# A minibinder against UPF0102 protein CKL_1410

## The starting design

The starting design is a 68-residue helical minibinder aimed at the UPF0102 protein CKL_1410 from Clostridium kluyveri. All structures and outcomes here are computed, not measured, so each statement about binding is a prediction drawn from a model of the interface.

Target: MHSFNKDIGSLGEDIAKNYLNQIGYTVLERNFRCKVGEIDIIGKDGDYICFIEVKSRYGKLYGNPCESVNYPKRLKIYKAANIYMLRKKLFKFNFRFDVIEIIFNTYNDVPSIKLIKDAFQI

Starting design: DEERVARFRARKRKLMRRLKKLVKKGSADPRALERIFSFLDVVAPDDDAEEYFDVIEEAIDDLAEEAR

Structure prediction before any mutation:
Amino acid sequence: MHSFNKDIGSLGEDIAKNYLNQIGYTVLERNFRCKVGEIDIIGKDGDYICFIEVKSRYGKLYGNPCESVNYPKRLKIYKAANIYMLRKKLFKFNFRFDVIEIIFNTYNDVPSIKLIKDAFQI
Amino acid sequence: DEERVARFRARKRKLMRRLKKLVKKGSADPRALERIFSFLDVVAPDDDAEEYFDVIEEAIDDLAEEAR
């Protein structure tokens, strides 16, 4: 069922979740929120717990994709990730931060998907 | 203010001491200890510091219980 009030951010998160499942991630949680930050998608890729930022936009696939999770945003994600790891007792897993970009176009309903594993560190 | 920072520092020291005791005891999972140490090390004296400390303390409590 489609939400009449979904924006490309929400649609992009749905597309990202389905894509991640298709390529072998296990999606553990979506829209994790705590007082200090939030994480769009939390997944597992082999031995890694992956904290995944979803970016949705219109545009071309070429150019300067996916460079701009700025330091304040990265710090908030890092803090939320640590809270998640502690609360879920996921101590034996490594973790990393991935970025997935969903790029919509005006010609059809098929977005381009770009996944960058280990996209940033603190 | 200085009073808030002093409380922050005191609580951080208390939690760090508890963590170091678990390290010396040697019965807790070293991966868990390292994770908690890393998170405790980055806590800053901001409005959210108490939530961080609460989560860290709960994790330390759980590890101490499991090590018995």

The binder lays its second and third helices against a target helix carrying Tyr78, Lys79, Asn82, Ile83, Leu86 and Arg87. Binder Phe39, Val42, Tyr52 and Val55 cover this middle ground. At one end, binder Arg31, Ala32 and Arg35 gather around target Phe91. At the other, binder Asp48 and Glu51 meet a target loop containing Lys35 and Val36. Binder Asp46 and Asp62 form salt bridges with target Lys79 and Lys89, respectively.

Each step edits the current lead, initially this design, and is compared with it.

## The central helix and the Phe91 loop

Step 1 is F39Q/E51V/Y52D. Binder Phe39 rests on target Asn82, Ile83 and Leu86, Glu51 on target Lys35, and Tyr52 on target Val36, Lys79 and Ile83. The variant ranks lower, and the model cannot place it reliably. Trading both aromatic rings for polar groups probably leaves too little to cover the target's nonpolar surface.

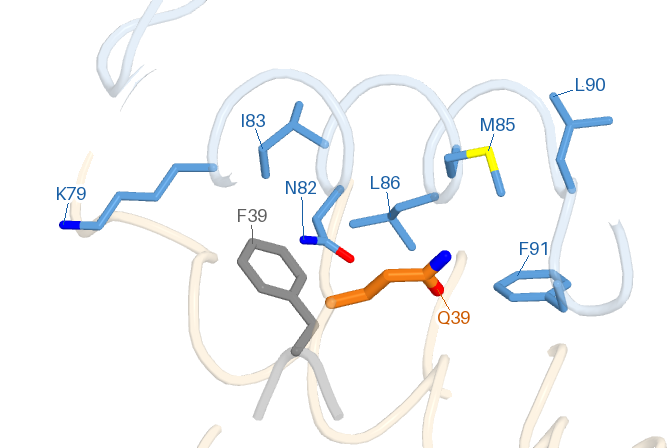
F39Q near target Asn82, Ile83 and Leu86, with the old side chain gray, the new one orange and target residues blue. Each close-up shows one of several predicted models, with close polar atoms joined by dashes; the text counts only contacts that most of the models share.

Step 2 is R9Y/A32G/A59T. Binder Arg9, in the first helix, has no lasting contact with the target. Ala32 lies against target Phe91, and Ala59 grazes target Leu86. The modelled interface improves greatly, and this becomes the current lead. Thr59 now packs against target Phe91, Gly32 only brushes that ring, and Tyr9 stays clear. Binder Glu51 also gains contact with target Ile83 and a hydrogen bond to the backbone of target Lys35. Glycine may make room for the ring while threonine supports it, though neither edit is tested alone.

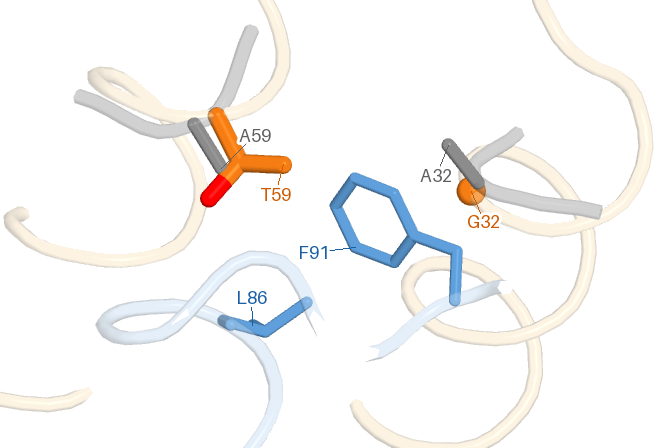
A59T and A32G beside target Leu86 and Phe91.

Step 3, R31L/T59S, changes two binder residues that both lean on target Phe91. It is predicted to bind far worse. Leu31 merely grazes target Lys92, Ser59 merely grazes target Leu86, and binder Glu51 loses its backbone hydrogen bond. Both replacements are smaller, and the likely cost is the lost cover on the Phe91 ring.

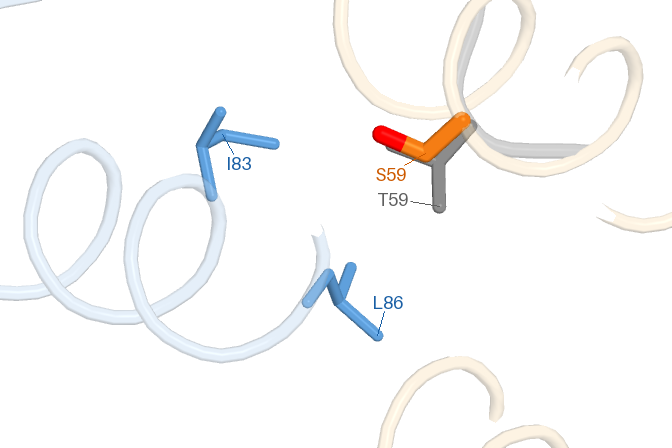
T59S near target Ile83 and Leu86, with the old binder laid onto the new pose.

In step 4, R35K/F39Y/L63W, binder Arg35 starts out against target Leu86 and Phe95. Phe39 lies on target Lys79, Asn82, Ile83 and Leu86, and Leu63 is just within reach of target Phe91. The variant ranks much lower. The new Lys35 and Trp63 both meet target Phe91, and the lysine hydrogen bonds to the backbone of target Phe93. However, Tyr39 only skims target Tyr78 and Asn82, and binder Val42 and Thr59 lose their packing. The added hydroxyl may fit poorly in the center, a loss that gains around the loop would not repay.

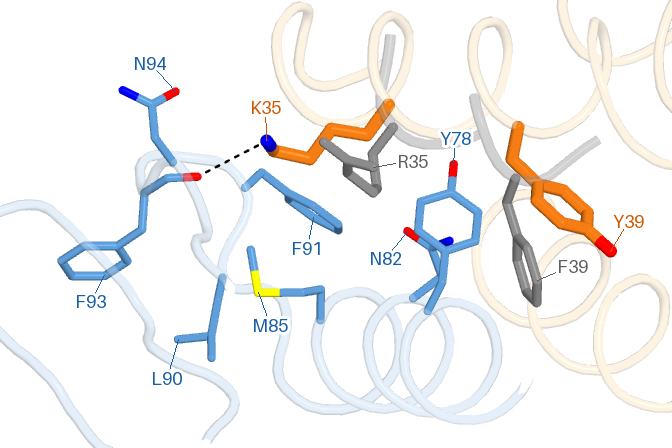
R35K and F39Y among target Tyr78, Asn82, Phe91 and Phe93.

## The Lys35 loop and the edges of the site

Step 5 is D46N/E51R/E66P. In the current lead, binder Asp46 and Glu66 hold no steady contact, while Glu51 touches target Lys35 and Ile83 and forms a salt bridge with target Arg87. The modelled interface is about level, and the current lead stays. The binder shifts: Arg51 settles on target Val36, and first-helix Leu19 and Val23 reach target Leu86 and Phe91. These gains seem to offset the contacts lost by binder Val55, Thr59 and Asp62.

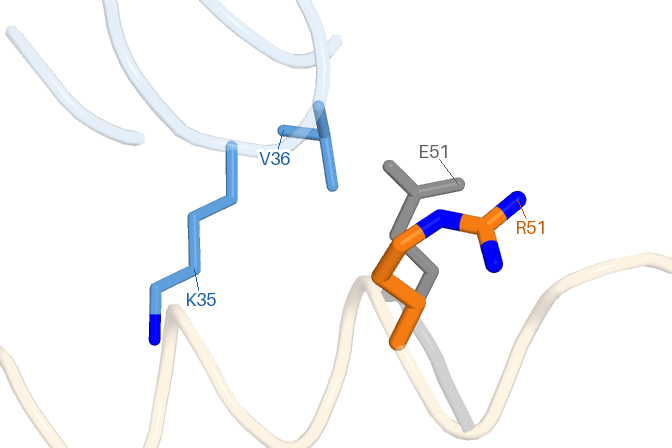
E51R by target Lys35 and Val36, with the old binder laid onto the new pose.

Step 6, S38L/I56S, alters binder residues that lightly touch target Tyr78 and Leu86, respectively. The pair is computed to be strongly unfavorable. Leu38 gets no firmer hold on the tyrosine, and Ser56 loses touch with the target. The contacts do not explain so large a drop, but Ile56 may help hold the binder's own helices together.

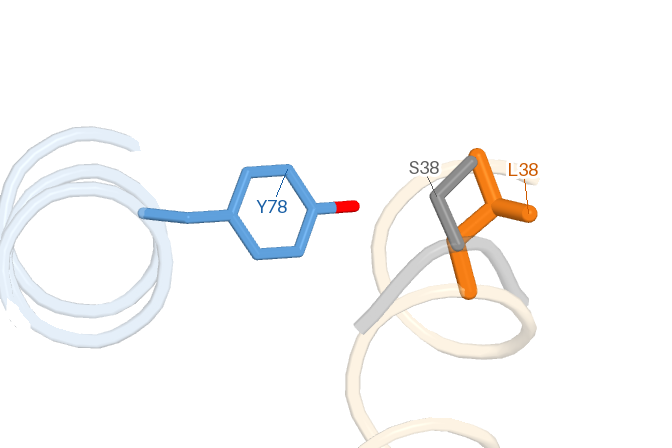
S38L next to target Tyr78.

Step 7 brings D48Q/E66Y. Binder Asp48 sits against target Lys35, and Glu66 is off the interface. The modelled interface deteriorates. Gln48 touches both target Lys35 and Val36, while Tyr66 finds no partner. Removing two negative charges may weaken attraction to this lysine-rich site.

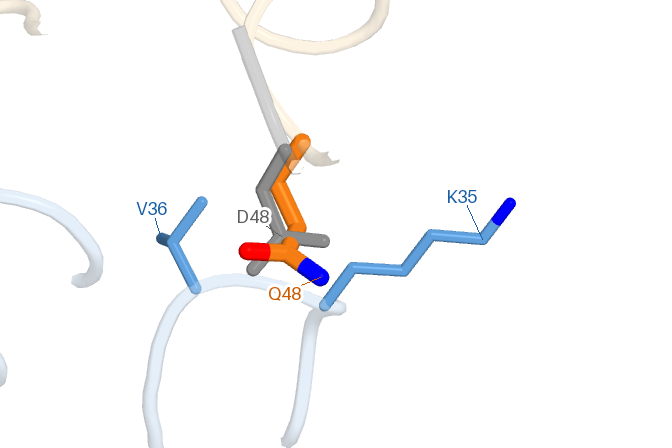
D48Q at target Lys35 and Val36.

## Around Leu86 and Lys79

Step 8 is R35L/I56F/D62Q. Binder Arg35 contacts target Leu86 and Phe95, Ile56 brushes target Leu86, and Asp62 pairs with target Lys89. The combination is predicted to be very harmful. Leu35 keeps the arginine's partners and adds target Phe91, Phe56 presses on target Leu86, and Gln62 touches the lysine without a salt bridge. The lost charge pair or crowding by Phe56 could outweigh the extra packing.

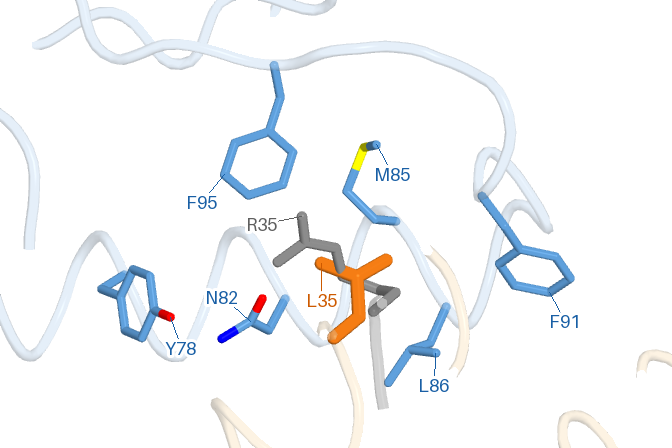
R35L among target Met85, Leu86, Phe91 and Phe95.

Step 9, E51Q/Y52H/I56Q, runs along the third helix. Binder Glu51 links target Lys35, Ile83 and Arg87. Tyr52 covers target Val36 and Ile83 and hydrogen bonds to target Lys79, and Ile56 borders target Leu86. This variant ranks far below the current lead. In a shifted pose, His52 and Gln56 both hydrogen bond to target Asn82, and Gln51 touches only target Val36. Binder Phe39 and Val55 slip off target Leu86, and Thr59 leaves target Phe91. The new polar bonds appear to be a poor trade for that packing and the Arg87 salt bridge.

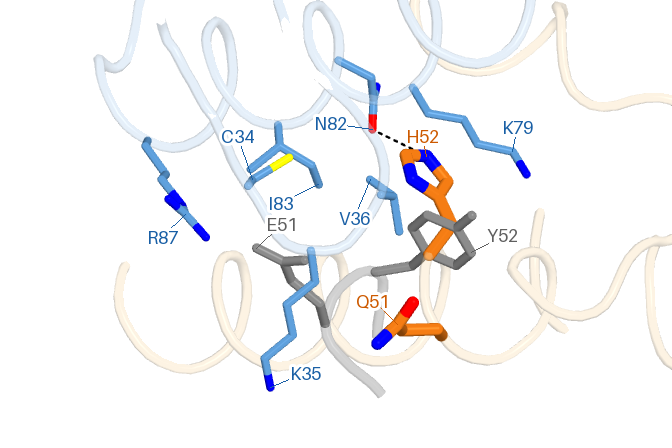
Y52H and E51Q near target Val36, Lys79, Asn82 and Arg87.

Step 10 is R35L/Y52Q. Binder Arg35 again begins on target Leu86 and Phe95, and Tyr52 on target Val36, Lys79 and Ile83. The design is predicted to bind better and takes over as the current lead. Leu35 nestles against target Met85, Leu86 and Phe91, a nonpolar patch that plausibly suits it more than a charged residue. Gln52 keeps only target Lys79, but binder Asp48 now forms a salt bridge with that lysine and Glu51 reaches target Val36. The two edits share the credit, and the result suggests that step 8 suffered from the edits accompanying R35L.

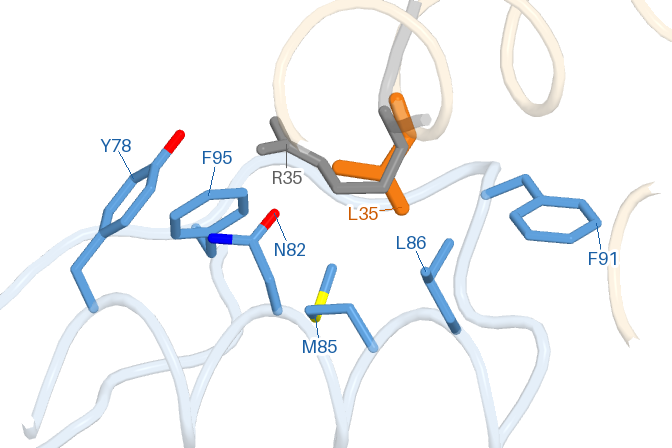
R35L with target Met85, Leu86, Phe91 and Phe95 around it.

## The Tyr78 side and the central packing

Step 11 is L19I/S38R/F39L. Binder Leu19 is away from the target, Ser38 skims target Tyr78, and Phe39 covers target Asn82, Ile83 and Leu86. The set is computed to be unfavorable. Ile19 remains out of contact, and Arg38 only brushes target Tyr78, Asn82 and Phe95. Leu39 sits on target Lys79 and Asn82, away from the nonpolar pair, and binder Asp48 loses its salt bridge. Either loss could contribute.

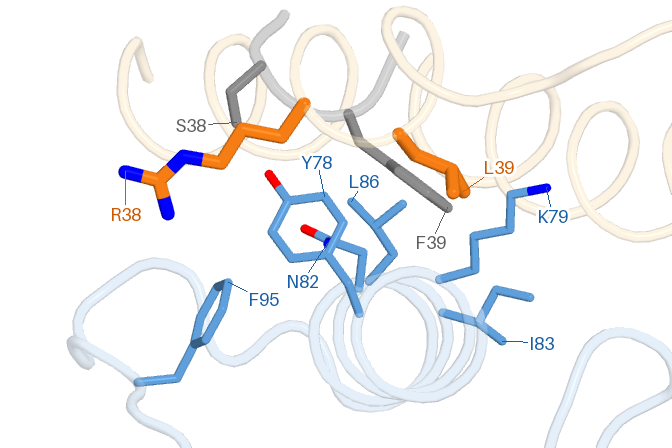
F39L and S38R near target Tyr78, Lys79, Asn82 and Phe95.

Step 12 makes the edits D48F/Q52M/V55Y. Binder Asp48 touches target Val36 and pairs with target Lys79, which Gln52 also contacts. Val55 fits against target Ile83, Leu86 and Arg87. The modelled interface deteriorates sharply, and no trustworthy pose emerges. A tyrosine may be too large for the valine's space, and the charge pair with Lys79 is no longer possible.

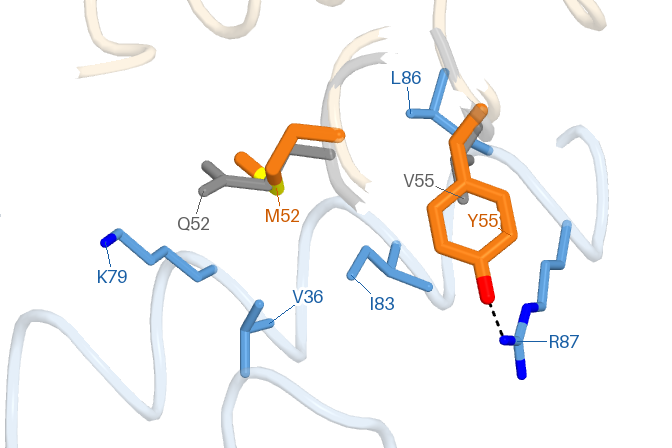
V55Y and Q52M near target Lys79, Ile83, Leu86 and Arg87.

In step 13, M16R/V23A/S38R, binder Met16 and Val23 have no steady target contact, and Ser38 lies at the edge of target Tyr78. The variant is predicted to bind worse. Arg16 and Ala23 stay off the target, Arg38 still only grazes the tyrosine, and binder Asp48 stops packing on target Lys79. With so little contact change, added positive charge or a looser binder core are only possible explanations.

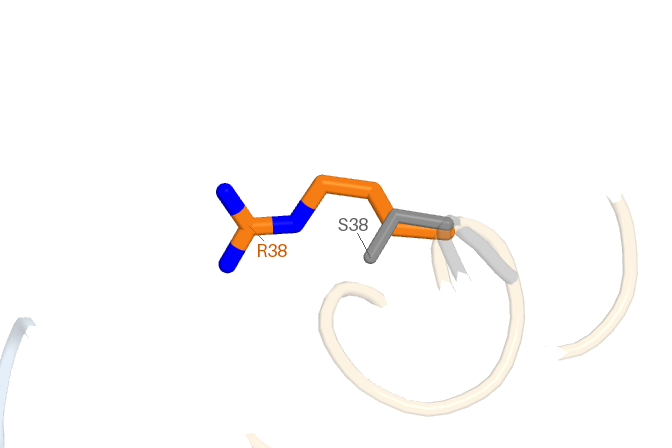
S38R, with no target residue close enough to be drawn.

Step 14 is S38R/F39L, replacing the binder's serine beside target Tyr78 and its phenylalanine over target Asn82, Ile83 and Leu86. It ranks much lower. Arg38 again makes only glancing contacts. Leu39 touches target Lys79, Asn82 and Leu86 but misses Ile83, while binder Asp48 and Glu51 lose packing. Thinner central cover and an arginine near a basic surface may both count. The contacts do not show why the drop is milder in step 11, which also has L19I.

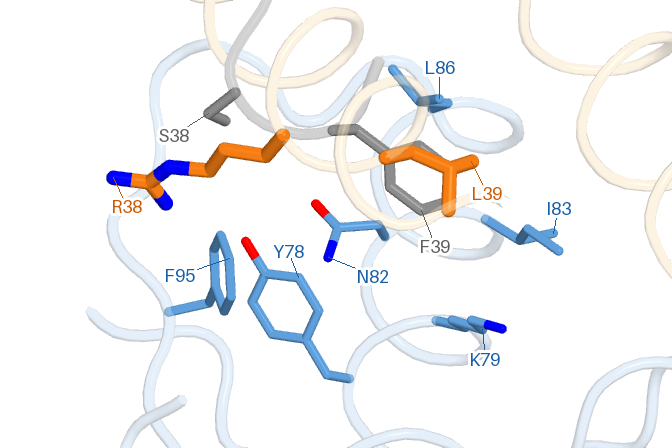
F39L and S38R facing target Tyr78, Lys79, Asn82 and Leu86.

## The charged rim and its nonpolar neighbors

Step 15 is V42I/E51R/T59D. Binder Val42 rests on target Tyr78 and Thr59 on target Phe91, while Glu51 touches target Lys35 and Val36 and pairs with target Arg87. The edits are predicted to be very harmful, leaving the binder without a dependable placement. E51R is tolerated in step 5, in a different background, so suspicion also falls on putting a charged aspartate against the Phe91 ring.

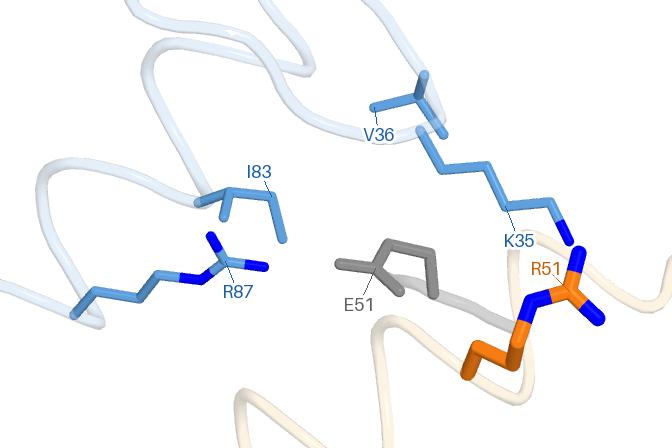
E51R near target Lys35, Val36, Ile83 and Arg87.

Step 16 is R31D/G32I/I56D. Binder Arg31 lies along target Phe91 and Lys92, while Gly32 and Ile56 lightly touch target Phe91 and Leu86, respectively. Predicted binding is far worse, and the pose is uncertain. Ile32 could crowd the ring, Asp31 lacks arginine's long nonpolar stem, and Asp56 puts a charge in a probably greasy setting.

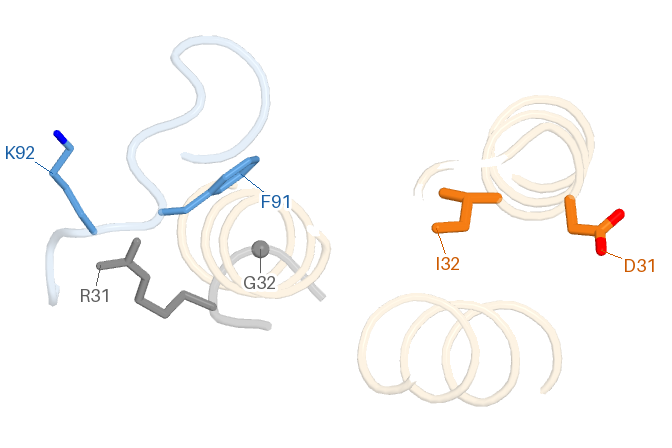
R31D and G32I by target Phe91 and Lys92, with the variant laid onto the earlier design's pose.

Step 17 is F37R/F39L/D48A. Binder Phe37 has no steady target contact, Phe39 covers target Asn82, Ile83 and Leu86, and Asp48 meets target Val36 and Lys79. The set is predicted to be harmless but no gain, so the current lead is kept. Arg37 stays clear, Leu39 moves to target Lys79 and Asn82, and Ala48 touches target Lys35 and Val36. The salt bridges to Lys79 disappear, but binder Leu35 gains target Phe95, and Val42 gains target Leu75 and a backbone hydrogen bond to Lys79. These may compensate, so neither Phe39 nor Asp48 looks indispensable.

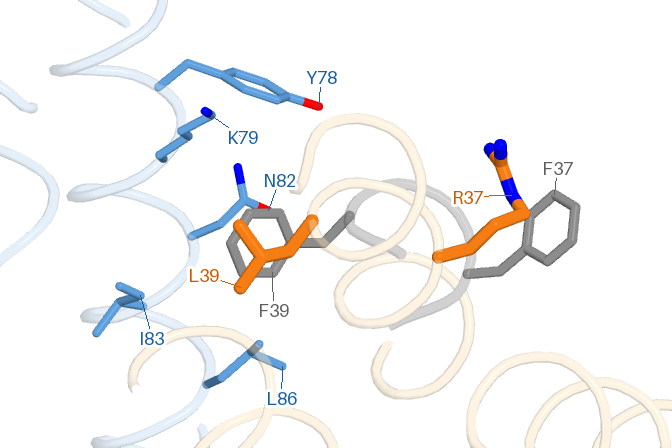
F39L and F37R, shown with target Tyr78, Lys79, Asn82, Ile83 and Leu86.

Step 18 is R31W/D48E. Binder Arg31 contacts target Phe91 and Lys92, and Asp48 packs on target Val36 and Lys79, forming a salt bridge with the latter. The modelled interface deteriorates markedly. Yet Trp31 keeps the same partners, Glu48 keeps the salt bridge with less packing on the lysine, and binder Glu66 newly pairs with target Lys89. The contacts offer no clear reason for the size of the loss.

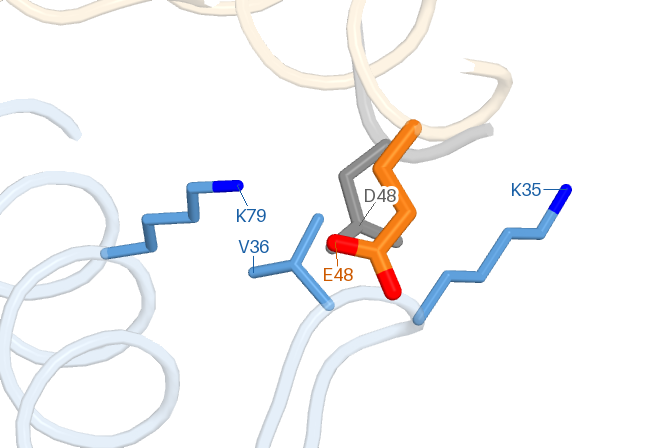
D48E among target Lys35, Val36 and Lys79.

## What the target wants

The best design is the one from step 10, carrying R9Y/A32G/R35L/Y52Q/A59T. It ranks far above the start, and its interface is predicted with confidence.

Final design: DEERVARFYARKRKLMRRLKKLVKKGSADPRGLELIFSFLDVVAPDDDAEEQFDVIEETIDDLAEEAR

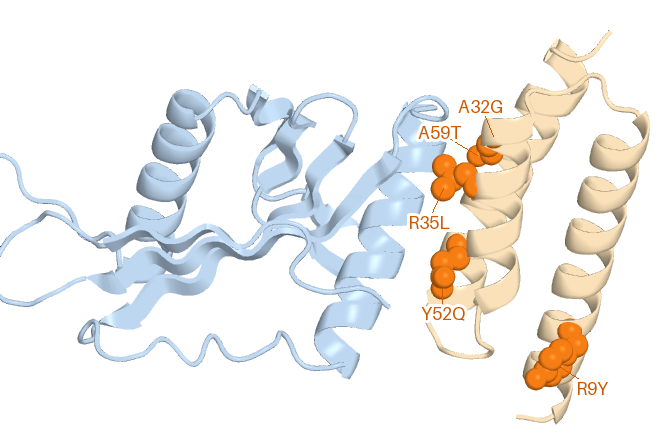
The whole final complex, with the target pale blue, the binder pale orange and the side chains that differ from the start as orange spheres.

The predictions favor close nonpolar cover of target Ile83, Met85, Leu86 and Phe91. Binder Phe39 and the compact Val55 fill the center, and Val42 meets target Tyr78. Around target Phe91, the favored arrangement is a long Arg31, a tiny Gly32, a nonpolar Leu35 and a β-branched Thr59. Ile56 hardly touches the target, yet every variant replacing it ranks far lower.

At the rim, the predictions favor acids facing the target's basic residues: binder Asp46 and Asp48 at Lys79, Glu51 at Arg87 and Asp62 at Lys89, with a neutral, polar Gln52 beside Lys79. Some of these pairs can be traded for other contacts, though without predicted gain.

The changes to avoid, by the same predictions, are polar groups at binder position 39, bulk at 32 or 55, large side chains at 38, and serine or aspartate at 59. Extra contacts alone do not ensure a higher rank, especially when central packing is given up for them. Because every step combines edits, these preferences are inferred from combinations and remain unproven for any single position.